A binder for this site, on a RluA family pseudouridine synthase from Bacteroidota, has to cover a chemically mixed surface, where hydrophobic side chains lie among charged groups and exposed backbone. The starting point is a helical minibinder of 81 residues. All structures are computed, and every effect on binding is judged from a model's score for the interface, with nothing measured.

Target sequence: MQNPEKTLKIIETFKVPLLEKKTRLQDLAPGMFQHIPTKSAVKKALKNKLVKINGISVNSGTFLLGGEIIELYQSNTEKNKPKIDIQLEVVFEDDYLALVNKPAGITVSGNKKWTLENALSSHLKKSSQPDALLNPEPIHRLDHPTSGILLIGKTASSVIQLNKLFENKNIQKTYFAVAIGKMALEGQIDTPIDDKASSTKYKVLATETSEKFDFLNLVVLYPKTGRKHQIRKHLASIGNPILGDSIYCEENKLLKGNGLYLHAASLEFFHPFIQENVLFKATITKKFQRLFPSFRF

Starting design: MSEELRAFVARRLLQGGASPRIQLIILRAKAEQKGFDPDAAEAEARRRAEFYRRELRGLDSPSARRLRRRVEEYLRELDAR

The predicted pose of the binder on its target:
Amino acid sequence: MQNPEKTLKIIETFKVPLLEKKTRLQDLAPGMFQHIPTKSAVKKALKNKLVKINGISVNSGTFLLGGEIIELYQSNTEKNKPKIDIQLEVVFEDDYLALVNKPAGITVSGNKKWTLENALSSHLKKSSQPDALLNPEPIHRLDHPTSGILLIGKTASSVIQLNKLFENKNIQKTYFAVAIGKMALEGQIDTPIDDKASSTKYKVLATETSEKFDFLNLVVLYPKTGRKHQIRKHLASIGNPILGDSIYCEENKLLKGNGLYLHAASLEFFHPFIQENVLFKATITKKFQRLFPSFRF
Amino acid sequence: MSEELRAFVARRLLQGGASPRIQLIILRAKAEQKGFDPDAAEAEARRRAEFYRRELRGLDSPSARRLRRRVEEYLRELDAR
């Protein structure tokens, strides 16, 4: 035997329907095969010569007229998946939704590669439900420097139902923060944000004296609304900015190097698919415990 | 129509990566390949898209707006047929 034969197996076929206009393969191919549902995956399969018409490899610019039988071949080479190198703790996952603990210093979603959203598919299982999303979607956002619990939808129905819970204010949110300076032991802050009604309740759980900051307060917060930077703006508006807040803290009170001391600690809501009240918690980061060593979180 | 057709359509509605026009072409072709009536698959896609549009009314989060935009673009393509 001069050369071992590499056996290639056809794993999907697609008969191209009659087309009104000639159409490039790359424009038709997303959605053509379950195994390569995205333009990026299609481009990769074409580059690897896994897409053929009657045994002949085709390229992304090949025009299709109708009637062609397109064959997708299985790669015998194990794929080395491109990974977004973001470590995500999965707090809970079922067939409809997930909860993750977002690290500080990453963006939830946006027009860049290194986002939490882009890392979800490598950390979560695809839903078995008929309306499973190709990519899981965050239901809400946390600020770039904020850590903590984030709710993810895995199906179209979960995106809808979980968004309704947020819109109807049927999700109880709890945050921890470290606030600077002397402050009332509890309060409610109703200052509008960007001319929109906003409300945050808070309680001081512990206070430590600080030579640099006078007082550092461990604060639990219960926002009733979710405006941009709401907790950060609200605490600053009462003279108690969050430790490490590079935007709302005055320069002479800014702690550098440890990030923002704001953590989305828990979400409590009625799980619309299992029909139960649930409470999910994200473990607090160690930097909070260092400032409040005797406090039990 | 059958539970199988509903599941088939649900799995293929709102897939990313292709325009709504292309998604509809693919839906109909795959329906025919599986032995479904392509017109029935298209009708089910419209019913499901219309249901999502109603359920998304008034929701203003980024994920809801993204899903609504996809649904509305898909319905616009269906209406152009």
């Amino acid at each position: 035997m001069q050369n071992p034969e590499k056996t290639l197996k056809i794993i999907e076929t697609f008969k191209v329907p009659l087309l009104e206009k000639k159409t490039r393969l790359q424009d038709l191919a997303p959605g053509m095969f379950q195994h390569i549902p995205t333009k990026s995956a299609v481009k990769k399969a074409l580059k690897n010569k896994l897409v053929k018409i009657n045994g002949i490899s085709v390229n992304s610019g090949t025009f299709l007229l109708g009637g062609e039988i397109i064959e997708l071949y299985q790669s015998n080479t194990e794929k080395n998946k491109p990974k977004i190198d973001i470590q995500l703790e999965v707090v809970f996952e079922d067939d409809y939704l997930a909860l993750v603990n977002k690290p500080a210093g990453i963006t939830v979603s946006g027009n860049k590669k290194w986002t939490l959203e882009n890392a979800l598919s490598s950390h979560l299982k695809k839903s078995s439900q008929p309306d499973a999303l190709l990519n899981p979607e965050p239901i809400h956002r946390l600020d770039h420097p904020t850590s903590g619990i984030l709710l993810i939808g895995k199906t179209a129905s979960s995106v809808i139902q979980l968004n309704k819970l947020f819109e109807n204010k049927n999700i109880q949110k709890t945050y921890f923060a470290v606030a600077i300076g002397k402050m009332a032991l509890e309060g409610q802050i109703d200052t509008p944000i960007d001319d929109k009604a906003s409300s945050t309740k808070y309680k001081v759980l512990a206070t430590e004296t600080s030579e640099k900051f006078d007082f550092l307060n461990l604060v639990v917060l219960y926002p009733k609304t979710g405006r941009k930077h709401q907790i950060r703006k609200h605490l600053a508006s009462i003279g108690n900015p969050i430790l490490g807040d590079s935007i709302y803290c005055e320069e002479n009170k800014l702690l550098k190097g440890n990030g923002l001391y704001l953590h989305a600690a828990s979400l409590e809501f009625f799980h619309p698919f299992i029909q139960e009240n649930v409470l999910f918690k994200a473990t607090i980061t160690k930097k909070f415990q260092r400032l409040f060593p005797s406090f039990r979180f | 129509m059958s539970e199988e057709l509903r599941a088939f359509v649900a799995r293929r509605l709102l897939q990313g990566g292709a325009s709504p026009r292309i998604q509809l072409i693919i839906l109909r072709a795959k329906a025919e390949q599986k032995g479904f009536d392509p017109d029935a698959a298209e009708a089910e896609a419209r019913r499901r898209a219309e249901f999502y549009r109603r359920e998304l009314r008034g929701l203003d989060s980024p994920s809801a707006r993204r899903l609504r935009r996809r649904v509305e673009e898909y319905l616009r393509e269906l209406d152009a047929r």

The first mutant changes binder lysine 30 to glutamine and is level with the starting design by the score. In helix 2, lysine lies against target Phe14 and Met32 and hydrogen bonds to the Met32 backbone. Glutamine keeps that bond and the Phe14 contact, while small gains elsewhere bring no net benefit. The charge appears dispensable, and the starting sequence remains the working design.

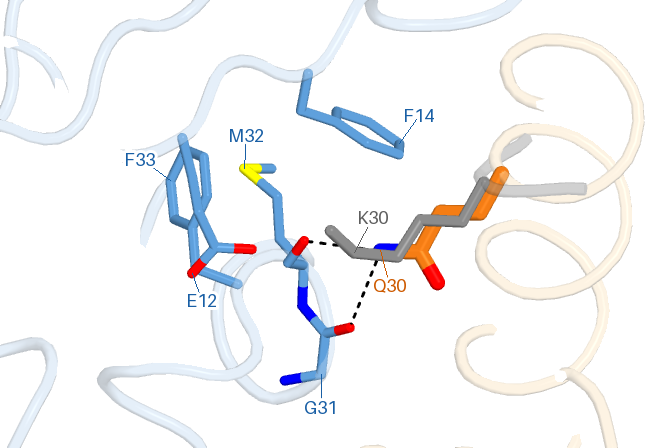
Lysine 30 to glutamine near target Phe14 and Met32, with the old side chain gray, the new one orange and target residues blue. The close-ups each come from a single predicted structure, whose polar contacts are dashed; the text follows the consensus of the predictions, so the two can differ.

Changing leucine 56 to isoleucine, in helix 3, has a neutral predicted effect. Both isomers rest against target Ile160, which seems to accept either branching pattern. Leucine stays.

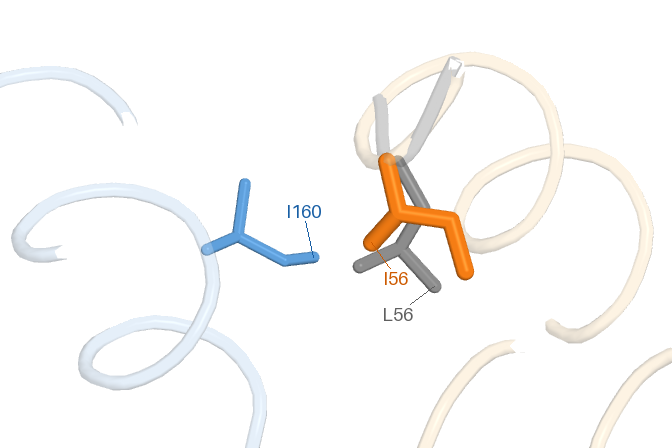
Leucine 56 to isoleucine beside target Ile160.

Lysine 30 to leucine is predicted to improve binding. Leucine keeps the contact with target Phe14 but gives up Met32, including the backbone hydrogen bond, and binder Arg66 settles against target Glu137. Since glutamine also removed the charge without benefit, the likely advantage is a fully nonpolar side chain beside the aromatic ring. This mutant becomes the working design.

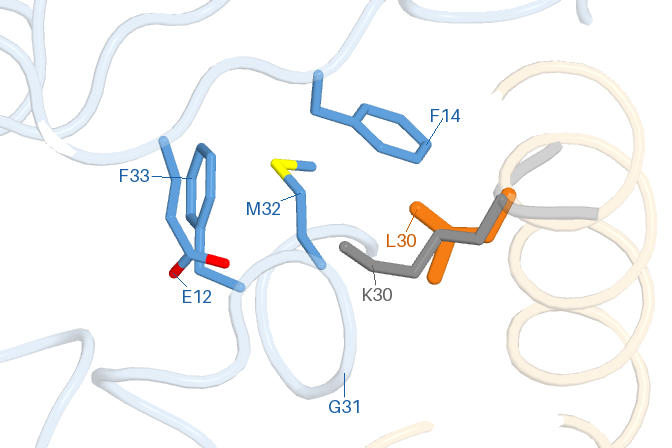
Lysine 30 to leucine near target Phe14 and Met32.

With isoleucine 25 changed to leucine, in helix 2, the design is equivalent by the score. Isoleucine only grazes target Pro17, Leu19 and Leu28, whereas leucine sits more firmly on Pro17 alone. The trade seems even, and isoleucine is retained.

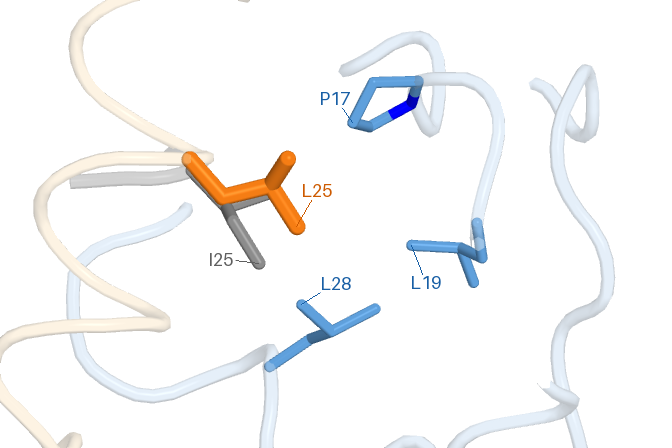
Isoleucine 25 to leucine near target Pro17, Leu19 and Leu28.

Serine 63 to arginine, in helix 4, is predicted to diminish binding sharply. Serine hydrogen bonds to target Asn163. Arginine instead forms a salt bridge with Glu137 and bonds to the backbone of Pro138 and Ile139. Elsewhere, binder Gln15 and Gly17 find new partners, but Arg11 loses target Pro130 and Leu59 loses Asn163. Such distant shifts suggest that the long side chain displaces the binder, at a cost its new bonds cannot repay.

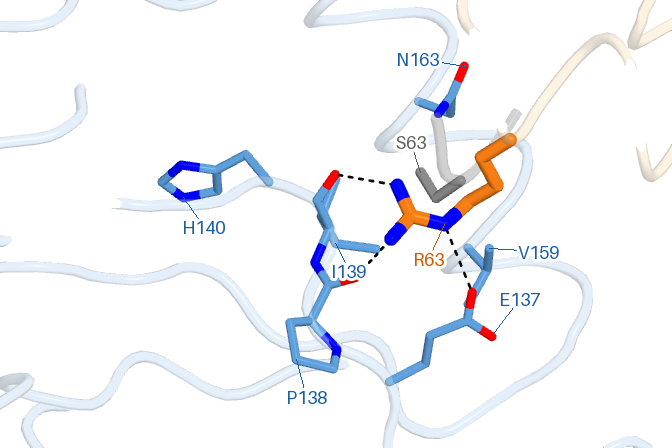
Serine 63 to arginine among target Glu137, Pro138, Ile139 and Asn163.

Alanine 7 to valine, in helix 1, leaves predicted binding essentially unchanged. Either residue meets the ring of target Pro130, so the extra bulk seems to fit without adding anything. Alanine stays.

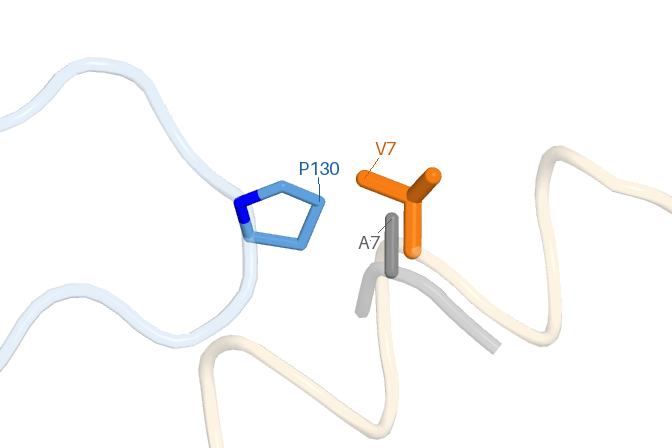
Alanine 7 to valine beside target Pro130.

For glutamate 55 to lysine, in helix 3, the predicted effect is strongly negative. Glutamate lies along target Ile160 and forms a salt bridge with Lys164. Lysine preserves the Ile160 contact but brings a positive charge close to Lys164. Attraction probably turns into repulsion, and new contacts from binder Leu14 and Gly17 do not compensate.

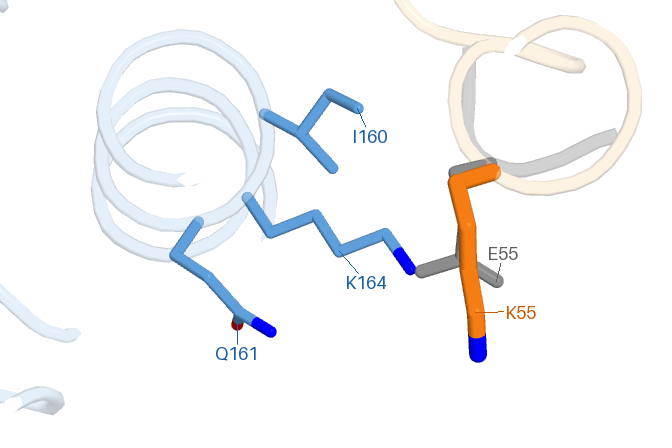
Glutamate 55 to lysine near target Ile160 and Lys164.

The mutant with leucine 67 changed to glutamate is far inferior by the score. From helix 4, leucine covers a hydrophobic patch formed by target Ala156, Val159 and Ile160. The mutant cannot be placed reliably on the target, so its contacts are unknown. A plausible cause is the cost of stripping water from a carboxylate against a nonpolar surface.

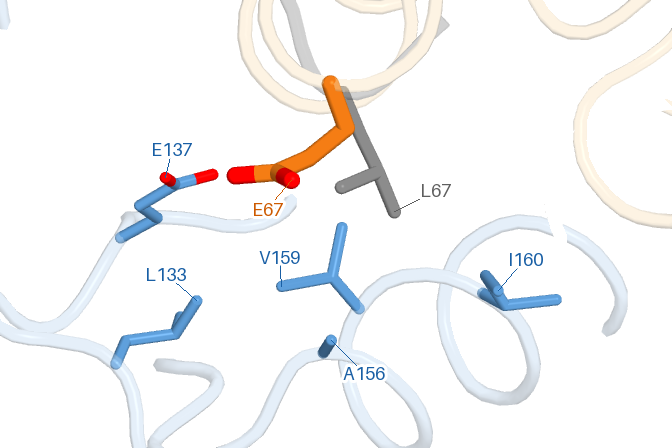
Leucine 67 to glutamate near target Ala156, Val159 and Ile160.

Glutamate 55 to arginine is predicted to impair binding, though less severely than lysine did. Arginine also keeps the contact with target Ile160 while replacing the salt bridge with a like charge beside Lys164. Both results point to a preference for an acid here, and glutamate remains.

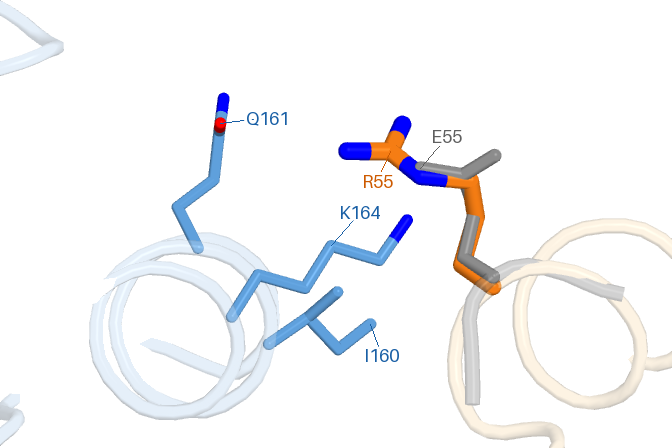
Glutamate 55 to arginine near target Ile160 and Lys164.

Changing serine 61 to threonine, in the loop before helix 4, has a negative predicted effect. Threonine keeps the hydrogen bond to target Asn163 and adds a close contact with it, while binder Arg66 no longer lies against Glu137. The added methyl group may nudge the loop and helix, although the contacts give no clear explanation.

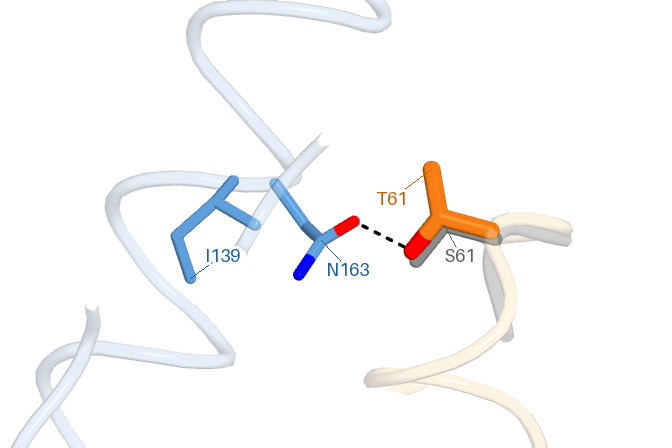
Serine 61 to threonine near target Ile139 and Asn163.

Leucine 59 to lysine, in the same loop, is predicted to impair binding severely. Leucine nestles among target Asn163, Lys164 and Glu167, whose side chains offer nonpolar carbons beneath their polar tips. No dependable bound arrangement emerges for the mutant. Although Glu167 could in principle pair with lysine, losing the hydrophobic fit and adding charge near Lys164 may matter more.

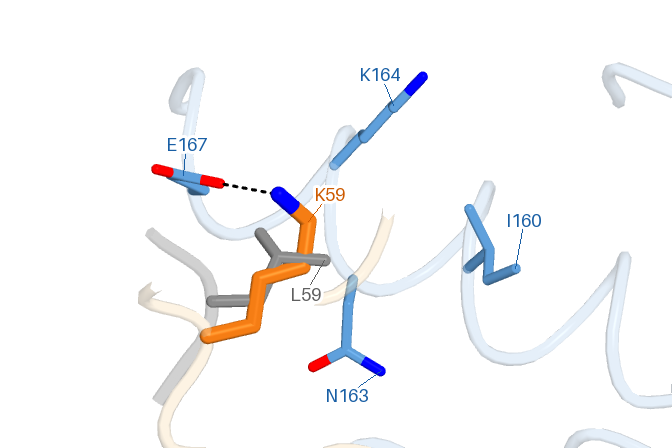
Leucine 59 to lysine among target Asn163, Lys164 and Glu167.

Leucine 14 to alanine, in helix 1, is predicted to boost binding greatly. Leucine only brushes target Leu133 and Ala156. Alanine sits against Asp131, and binder Glu55 gains a close contact with its salt bridge partner, Lys164. One reading is that the larger side chain was holding the surfaces apart, and trimming it lets the binder seat better. The working design now carries Ala14 along with Leu30.

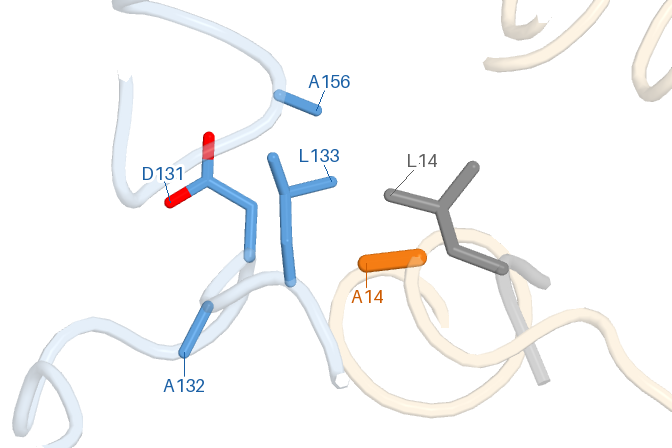
Leucine 14 to alanine near target Asp131, Leu133 and Ala156.

Arginine 12 to glutamine, also in helix 1, gives a mutant that is much inferior by the score. In the working design, arginine lies against target Gly31 and hydrogen bonds to its backbone. Glutamine hardly reaches that residue. Glycine leaves the main chain accessible, but engaging it from here seems to take a long hydrogen bond donor.

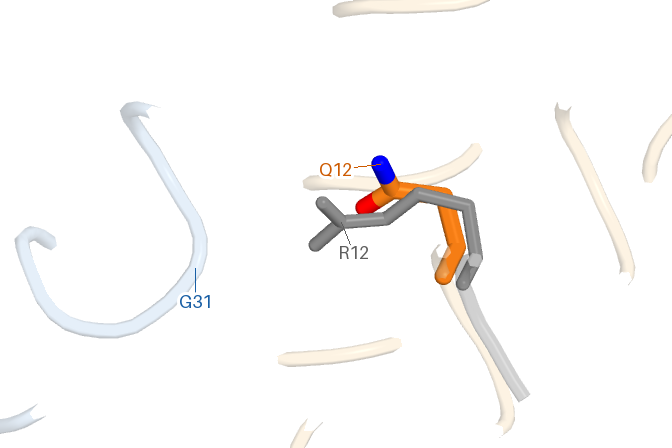
Arginine 12 to glutamine beside target Gly31.

Isoleucine 25 to glutamate is predicted to diminish binding. Isoleucine makes glancing contact with target Pro17 and Leu28, while glutamate finds no lasting partner. Given that leucine was tolerated, this marginal position appears to prefer nonpolar character without demanding one exact shape.

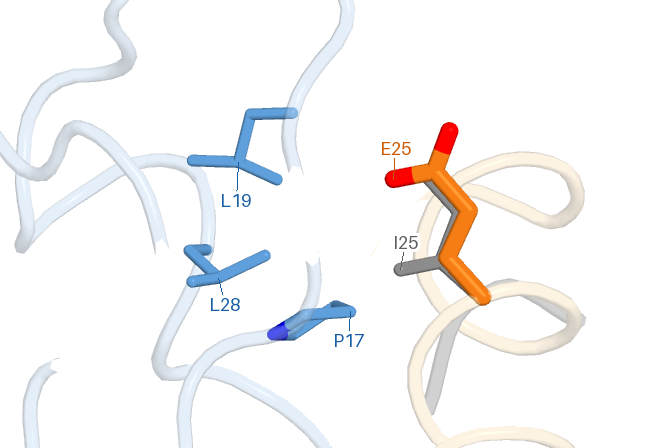
Isoleucine 25 to glutamate near target Pro17, Leu19 and Leu28.

The predicted effect of serine 19 to proline is negligible. Neither residue holds a persistent contact with the target, and the loop between helices 1 and 2 apparently accepts the stiffer backbone. Serine is kept.

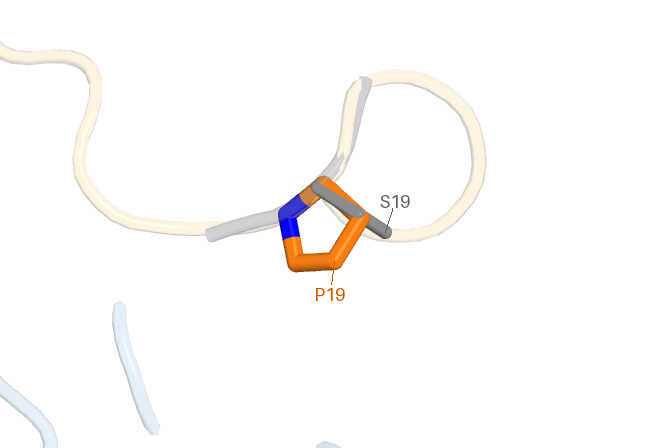
Serine 19 to proline, with no target residue close enough to be drawn.

Changing isoleucine 26 to arginine, in helix 2, is predicted to impair binding greatly. Isoleucine fits against target Gly31 and Met32. Arginine hydrogen bonds to the backbone of both and touches Phe14 and Met32, but its neighbors pay for this. Binder Arg12 loses its bond to Gly31, and Ala29 and Leu30 both leave target Phe14. The new arginine probably competes with Arg12 and crowds the hydrophobic cluster.

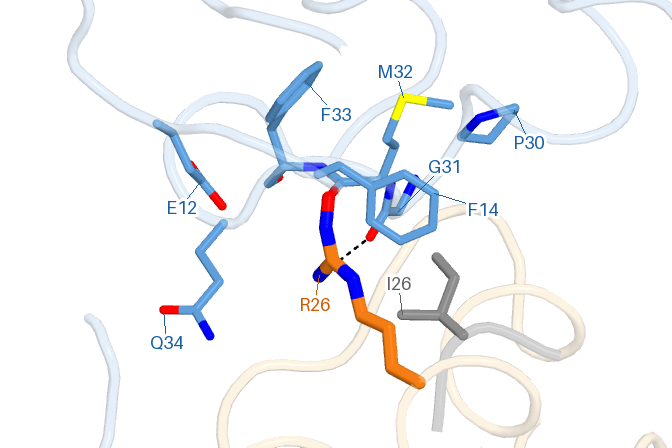
Isoleucine 26 to arginine near target Phe14, Gly31 and Met32.

The mutant with arginine 66 changed to histidine, in helix 4, is inferior by the score. Arginine forms salt bridges with target Glu117 and Glu137, whereas histidine keeps only a hydrogen bond to Glu137. Being shorter and mostly uncharged, it is presumably a poor match for these acids.

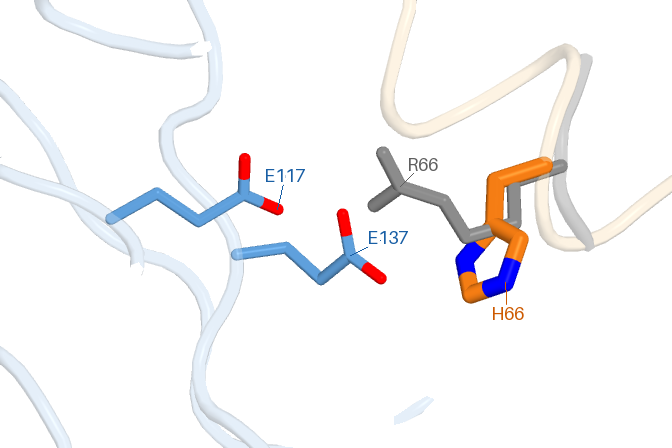
Arginine 66 to histidine near target Glu117 and Glu137.

The best design overall combines lysine 30 to leucine with leucine 14 to alanine. It is far superior to the start by the score, and its interface is modelled with confidence.

Final design: MSEELRAFVARRLAQGGASPRIQLIILRALAEQKGFDPDAAEAEARRRAEFYRRELRGLDSPSARRLRRRVEEYLRELDAR

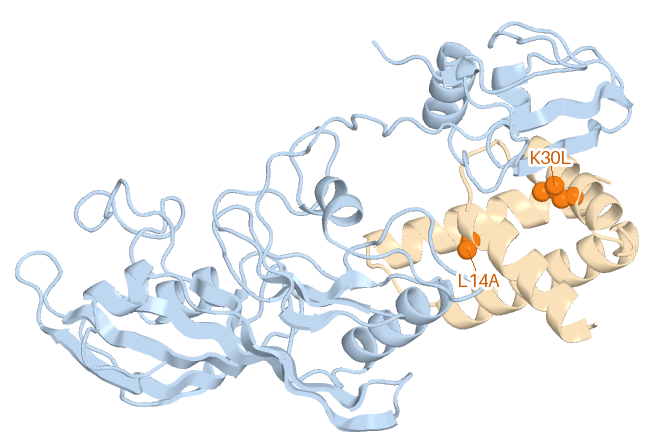
The final complex, with the target pale blue, the binder pale orange and the side chains that differ from the start as orange spheres.

Against this target, the predictions favor nonpolar side chains in two regions. Binder Leu67, Leu56 and Tyr52 cover the surface around target Ala156 and Ile160, with Leu59 close by against Lys164 and its neighbors. Binder Ile26, Ala29 and Leu30 cover the area around target Phe14 and Met32. Where helix 1 meets target Asp131, a small residue is favored at position 14.

The favored polar residues each match a specific partner: an acid at binder position 55 for target Lys164, arginine at 66 for Glu117 and Glu137, arginine at 12 for the Gly31 backbone, and small serines at 61 and 63 for Asn163. Positions 7, 19, 25 and 56 tolerate the nonpolar alternatives tried. The predictions argue against charges at 25, 26, 59 and 67, positive charge at 55, and extra bulk at 61 and 63, especially long side chains that win new hydrogen bonds at the expense of the surrounding fit.